Designing a minibinder against a bacterial Pleckstrin homology domain-containing protein

A phenylalanine sits midway along an accessible beta strand of the target, a bacterial Pleckstrin homology domain-containing protein. A helix flanks this strand on one side, and a neighboring strand bearing glutamate and tyrosine lies on the other.

Target sequence: MIDFDKSELFKLKPIDNSKALEAISLFLIDGEKIFATFKTIRDQVVFTNKRIIAANVQGLTGSKVDYTSIPYAKIQTFSVETSGSLDLDCEIEIYISAVGRVAFEIRGSFDIVGFNRLISQHILA

Starting binder, 75 residues: GPSPEERLYELAEAVKRDPESRRLQRQLLAALRRYLREDRDRPAPAGRRVEIFELNGRAAVLMVGNRFFVIRFPQ

All structures and binding effects described here come from computation, and none is measured.

The binder's third strand pairs with the target's strand: binder Asn66, Phe68, Val70 and Arg72 form backbone hydrogen bonds with target Thr82, Val80, Phe78 and Gln76, respectively. The binder's first helix and the following loop reach target Glu93 and Tyr95. Each variant is made from, and compared with, the parent sequence, meaning the best design so far. All substitutions are in the binder.

What happens with Lys16 to Ala in the first helix and Glu20 to Leu in the following loop?

Prediction: The variant is predicted to bind better. Ala16 gives up lysine's hydrogen bond to target Ser79 and salt bridge with Glu93. Leu20 rests against target Gln76 and Ser97, replacing hydrogen bonds to Tyr95 and the Ala98 backbone. Exposed polar contacts compete with water, so those lost may be worth little. Both substitutions carry forward.

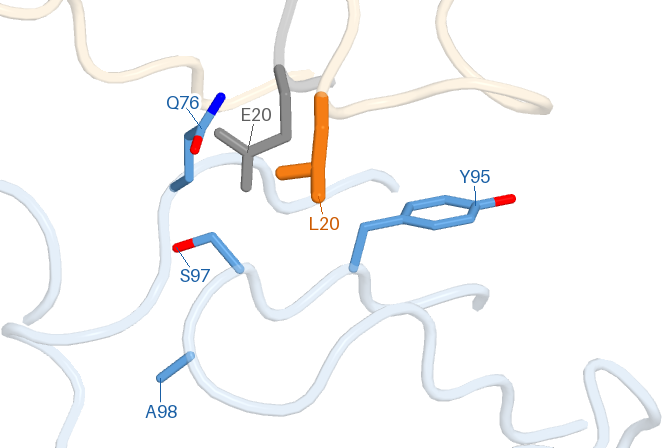
Glu20 to Leu, with the old side chain gray, the new one orange, and target Gln76, Tyr95, Ser97 and Ala98 blue. Throughout, dashed lines are the polar contacts of just the one model drawn; only those that persist from model to model count as bonds in the text.

How does the binder respond to Ala16 to Gln, with Pro74 to Gln near its C-terminus?

Prediction: Predicted affinity is higher. Gln16 reaches target Ser79 with a hydrogen bond that alanine cannot make, and Gln74 grazes target Gln76, where proline had no lasting contact. Binder Arg67 also gains a hydrogen bond to target Ser79 and moves its salt bridge from Glu81 to Glu93. This polar network may explain the gain, and the variant becomes the parent sequence.

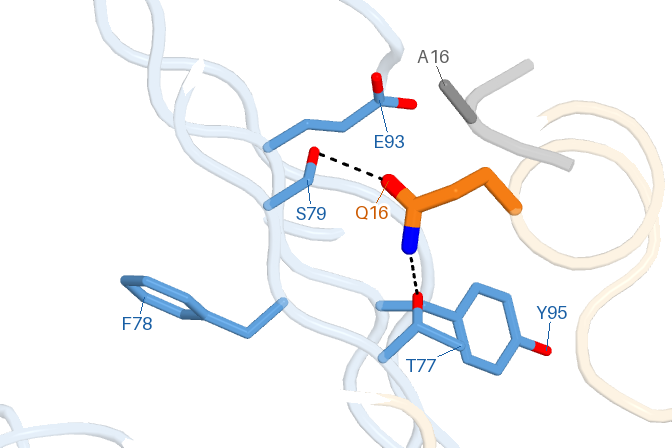
Ala16 to Gln, with target Thr77, Phe78, Ser79, Glu93 and Tyr95.

What follows from Tyr9 to Trp in the first helix and Asn66 to Gly just before the third strand?

Prediction: The calculation strongly disfavors the pair and finds no reliable bound arrangement. In the parent sequence, which stays, Tyr9 only brushes target Glu81, while the Asn66 side chain hydrogen-bonds to the target's Thr82 backbone. Glycine lacks that side chain and may also loosen the loop.

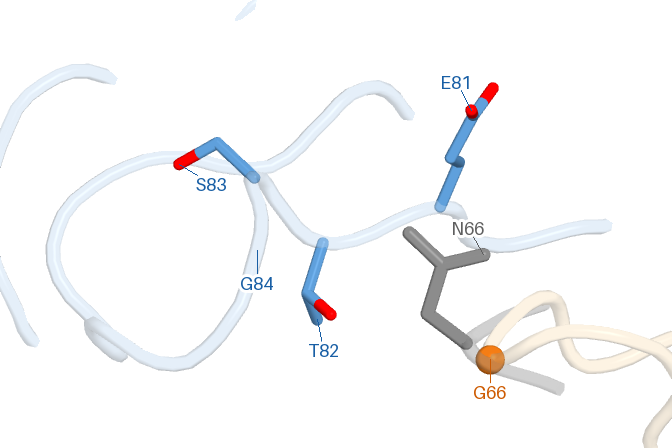
Asn66 to Gly, with target Glu81, Thr82, Ser83 and Gly84.

What about Arg67 to Lys and Phe68 to Gln, both in the third strand?

Prediction: Together they are predicted to impair binding severely. Lys67 forms a salt bridge with target Glu81 but loses arginine's links to Ser79 and Glu93. Gln68 keeps the backbone pairing and hydrogen-bonds to target Asn116, yet binder positions 61, 68 and 70 all lose contact with target Ser120. The new polar bonds apparently cannot make up for these losses.

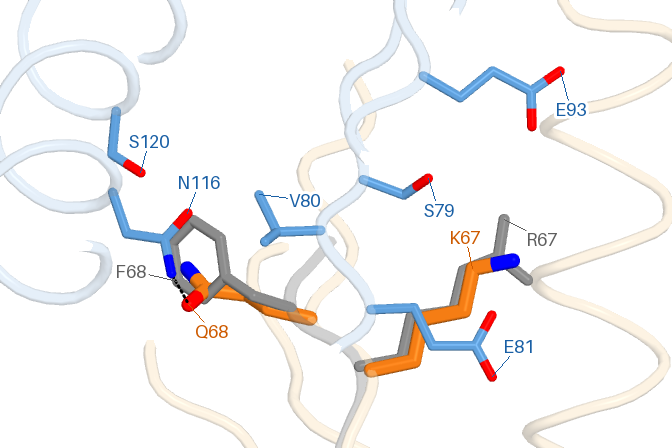
Phe68 to Gln and Arg67 to Lys, with target Ser79, Glu81, Glu93, Asn116 and Ser120.

How do Gln16 to Asp and, in the third strand, Arg72 to Leu fare?

Prediction: Predicted affinity is much lower, and the binder's placement is uncertain. In the parent sequence, the Arg72 side chain hydrogen-bonds to the backbone of target Tyr72, Ile75 and Ile123, which leucine's cannot do. Asp16 shortens the side chain that reached target Ser79 and may bring a negative charge near Glu93.

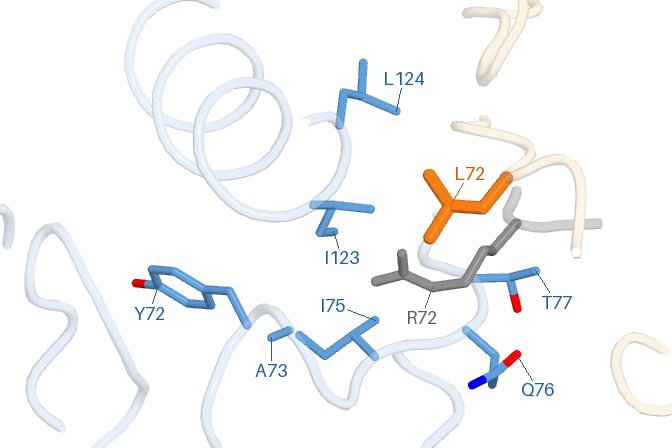
Arg72 to Leu, with target Tyr72, Ile75, Gln76 and Ile123.

What is the effect of Gln25 to Ser in the second helix, with Arg72 to Ala?

Prediction: This variant is predicted to bind far worse, with no dependable structure of the complex. Gln25 only skims target Gln76, so the likelier cause is the loss of arginine's long reach and its hydrogen bonds to the target backbone.

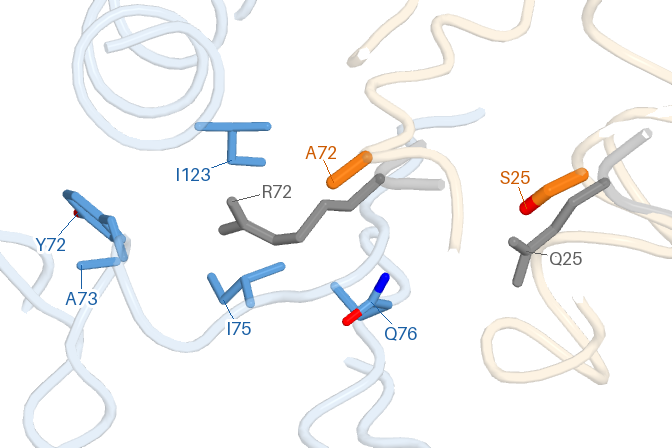
Arg72 to Ala and Gln25 to Ser, with target Tyr72, Ile75, Gln76 and Ile123.

What comes of the loop substitutions Asn66 to Met and Gln74 to Asn?

Prediction: They are predicted to diminish binding sharply. Met66 keeps the backbone pairing with target Thr82 and touches Gly84, but loses asparagine's side-chain hydrogen bond. Binder Val61 and Phe68 also lose contact with target Ser120. A new hydrogen bond from Asn74 to target Gln76 seems too little to compensate.

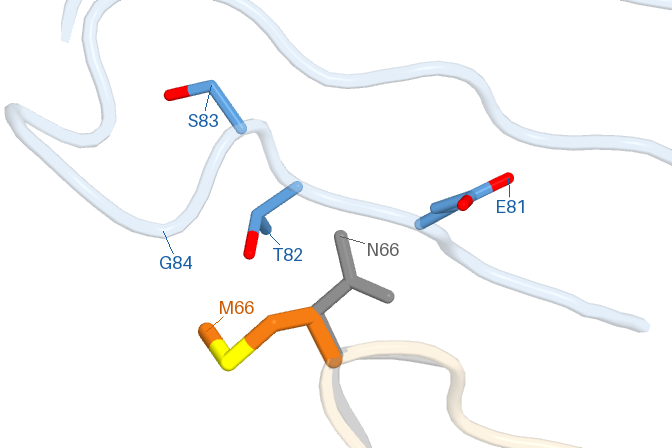
Asn66 to Met, with target Glu81, Thr82, Ser83 and Gly84.

How does a variant with Phe68 to Leu and Arg72 to Trp compare?

Prediction: It is heavily disfavored by the calculation, which cannot place it reliably. Leucine offers less surface than the ring that lay against target Asn116 and Ser120. Tryptophan is bulky and rigid, and is unlikely to reproduce arginine's fan of hydrogen bonds.

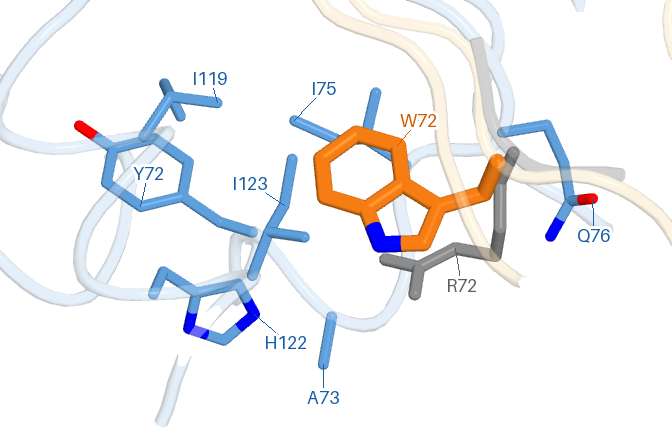
Arg72 to Trp, with target Tyr72, Ile75, Gln76, His122 and Ile123.

What do Arg67 to Tyr and Phe69 to Leu do in the third strand?

Prediction: Predicted affinity falls steeply, and the new contacts are uncertain. Both original residues meet target Ser79, arginine through a hydrogen bond and phenylalanine through packing. Tyrosine has no positive charge for target Glu93, and leucine may cover the strand less well.

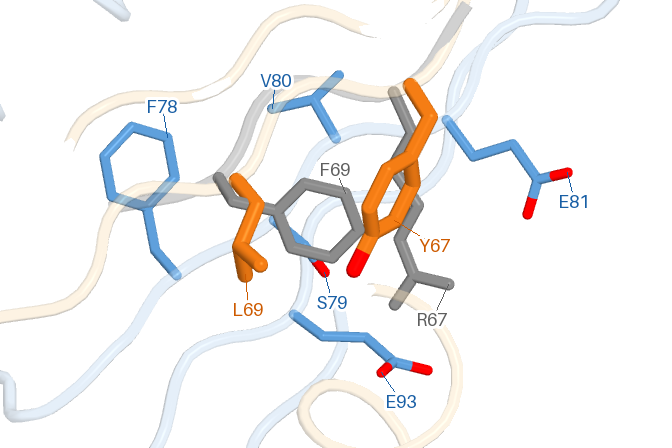
Arg67 to Tyr and Phe69 to Leu, with target Ser79, Glu81 and Glu93.

What results from Asn66 to Ser and, in the third strand, Ile71 to Val?

Prediction: Although conservative, the pair is predicted to impair binding greatly, and no trustworthy complex emerges. Serine may be too short for asparagine's bond to the target's Thr82 backbone, while valine trims the side chain that rested on target Thr77.

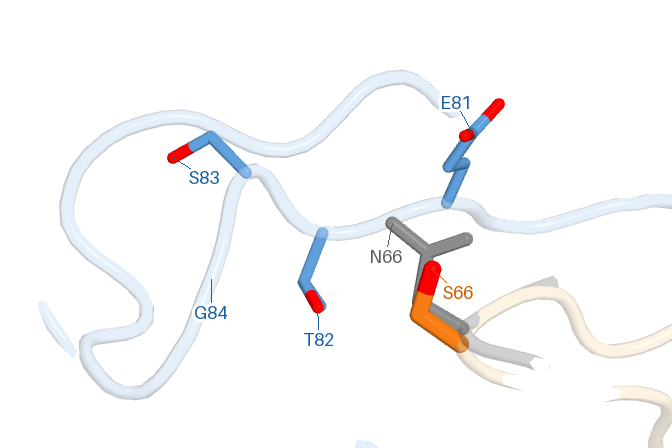
Asn66 to Ser, with target Glu81, Thr82, Ser83 and Gly84.

How about Ala59 to Lys in the second strand, with Arg72 to Val?

Prediction: The variant is predicted to bind much worse, and its position is unresolved. Ala59 sits against target Leu124, a hydrophobic neighbor that probably suits a long, charged lysine poorly. Valine also removes arginine's side-chain hydrogen bonds, so either substitution could be responsible.

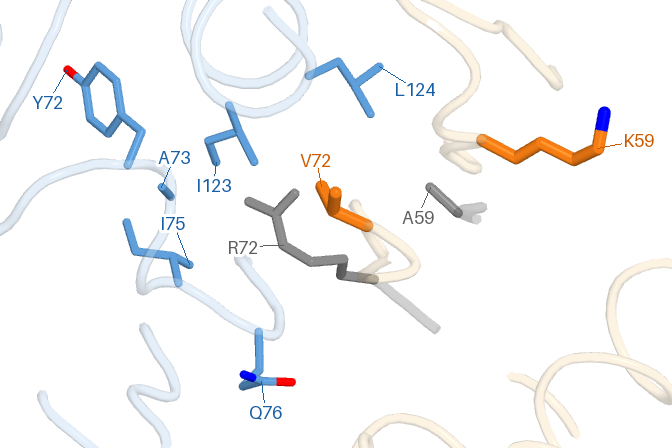
Arg72 to Val and Ala59 to Lys, with target Tyr72, Ile75, Ile123 and Leu124.

What happens with Arg17 to Glu in the first helix and Phe68 to Thr?

Prediction: The calculation strongly disfavors this combination and leaves its geometry in doubt. In the parent sequence, Arg17 meets target Arg101 through a backbone hydrogen bond, which need not depend on its side chain. Threonine is small and polar, and probably cannot replace the Phe68 ring against the target helix.

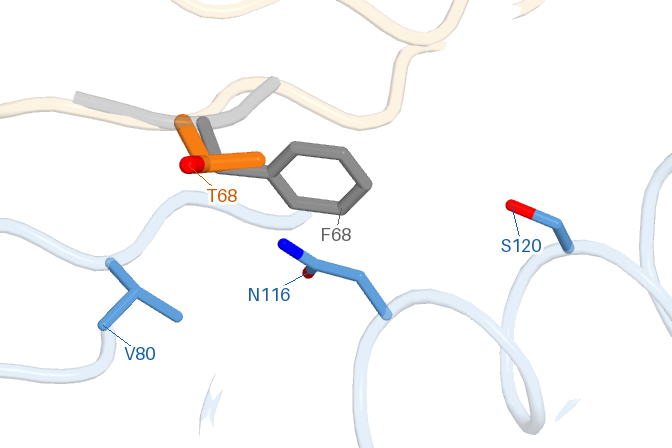
Phe68 to Thr, with target Val80, Asn116 and Ser120.

How does the binder respond to Pro19 to Thr, in the loop after the first helix, with Phe69 to Leu?

Prediction: Predicted affinity is far lower, with no clear binding arrangement. Pro19 lies against target Tyr95, and threonine may sacrifice both that fit and the loop's stiffness. Leu69 has now appeared in two disfavored variants, which casts suspicion on it without isolating it.

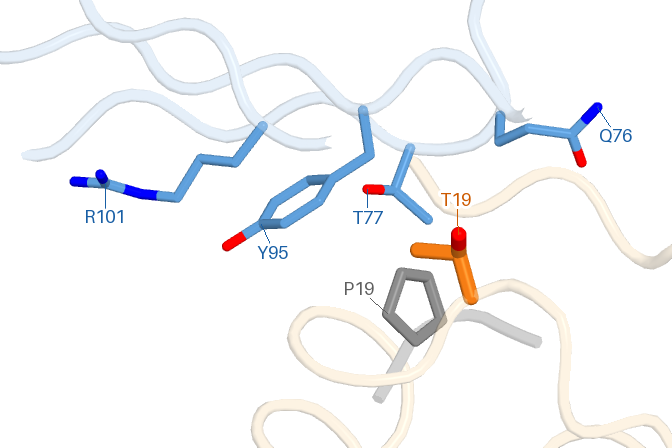
Pro19 to Thr, with target Gln76, Thr77, Tyr95 and Arg101.

What follows from Asp18 to Ser in that same loop, with Arg67 to His?

Prediction: The pair is predicted to diminish binding markedly, and the modelled complex is unreliable. Asp18 makes only glancing contact with target Arg101. Histidine, shorter than arginine and mostly neutral, seems the likelier cause, being poorly suited to bridge target Ser79 and Glu93.

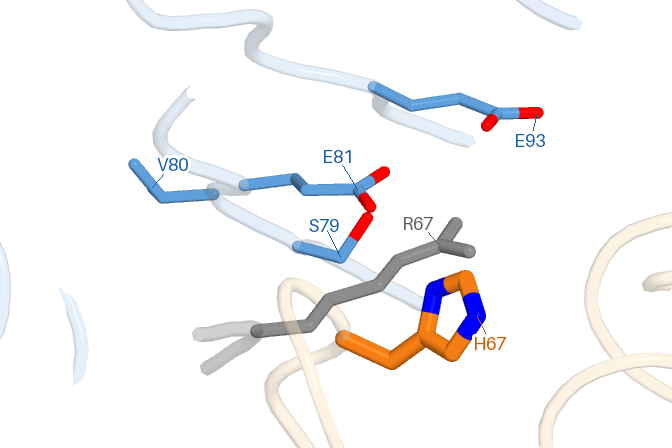
Arg67 to His, with the variant overlaid on the earlier design's pose beside target Ser79, Val80, Glu81 and Glu93.

How do Arg67 to Ser and Phe68 to Tyr fare?

Prediction: This variant is predicted to bind far worse and cannot be positioned with confidence. Serine lacks the reach and charge for a salt bridge with target Glu93. Tyrosine keeps the ring but adds a hydroxyl that may fit poorly near target Asn116 and Ser120. The parent sequence is still the one that introduced Gln16 and Gln74.

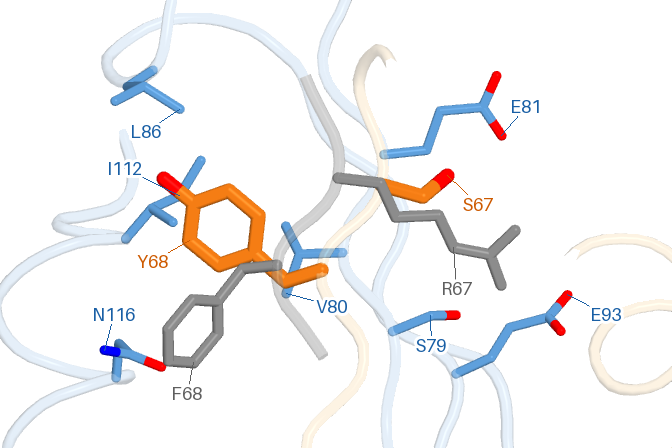
Phe68 to Tyr and Arg67 to Ser, with target Ser79, Val80, Glu81, Glu93 and Asn116.

What is the effect of Arg17 to Glu with Leu20 to Glu?

Prediction: The pair is predicted to improve binding. Glu20, the starting residue, trades leucine's packing against target Gln76 and Tyr95 for a hydrogen bond to the Ala98 backbone, and binder Gln74 settles against target Gln76. Glu17 lies near the like charge of target Glu93, so the contacts do not fully explain the gain. Its acceptance here suggests that Thr68 was the problem in its earlier pairing. Both substitutions are kept.

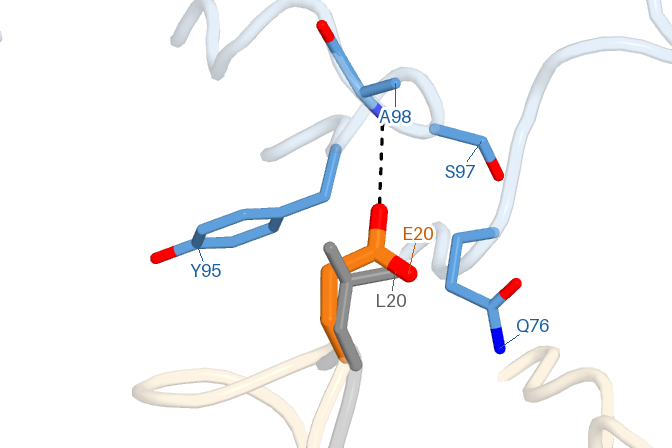
Leu20 to Glu, with target Gln76, Tyr95, Ser97 and Ala98.

This variant is the best design overall, differing from the start by Lys16 to Gln, Arg17 to Glu and Pro74 to Gln. It is predicted to bind far better than the starting binder, and its interface is modelled with confidence.

Final sequence: GPSPEERLYELAEAVQEDPESRRLQRQLLAALRRYLREDRDRPAPAGRRVEIFELNGRAAVLMVGNRFFVIRFQQ

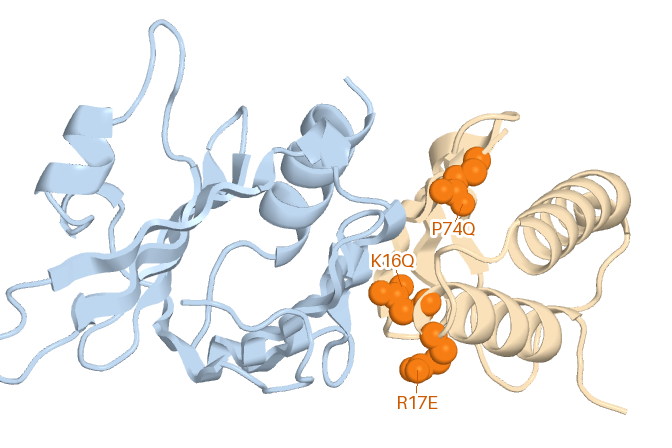
The final complex, with the target pale blue, the binder pale orange, and side chains that differ from the start as orange spheres.

The predictions favor a binder strand paired along target Gln76 to Thr82. Because substitutions come in pairs, the preferences at single positions are inferences. Binder Arg72 supplies hydrogen bonds to the target backbone at one end, and Asn66 does so at the other. Between them, Arg67 offers the length and charge to link target Ser79 and Glu93, while binder Phe69 and Ile71 cover target Ser79 and Thr77. Against the target helix, the favored design presents nonpolar Ala59, Val61, Phe68 and Val70.

The predicted gains come from substitutions at the periphery. There, binder Gln16 ends up hydrogen-bonded to target Thr77, binder Gln74 rests on target Gln76, and position 20 accepts either leucine or glutamate. The calculations favor keeping binder Pro19 against target Tyr95 and avoiding replacements of Asn66, Arg67, Phe68, Phe69 or Arg72, since every variant that alters one of them, even conservatively, is predicted to bind far worse.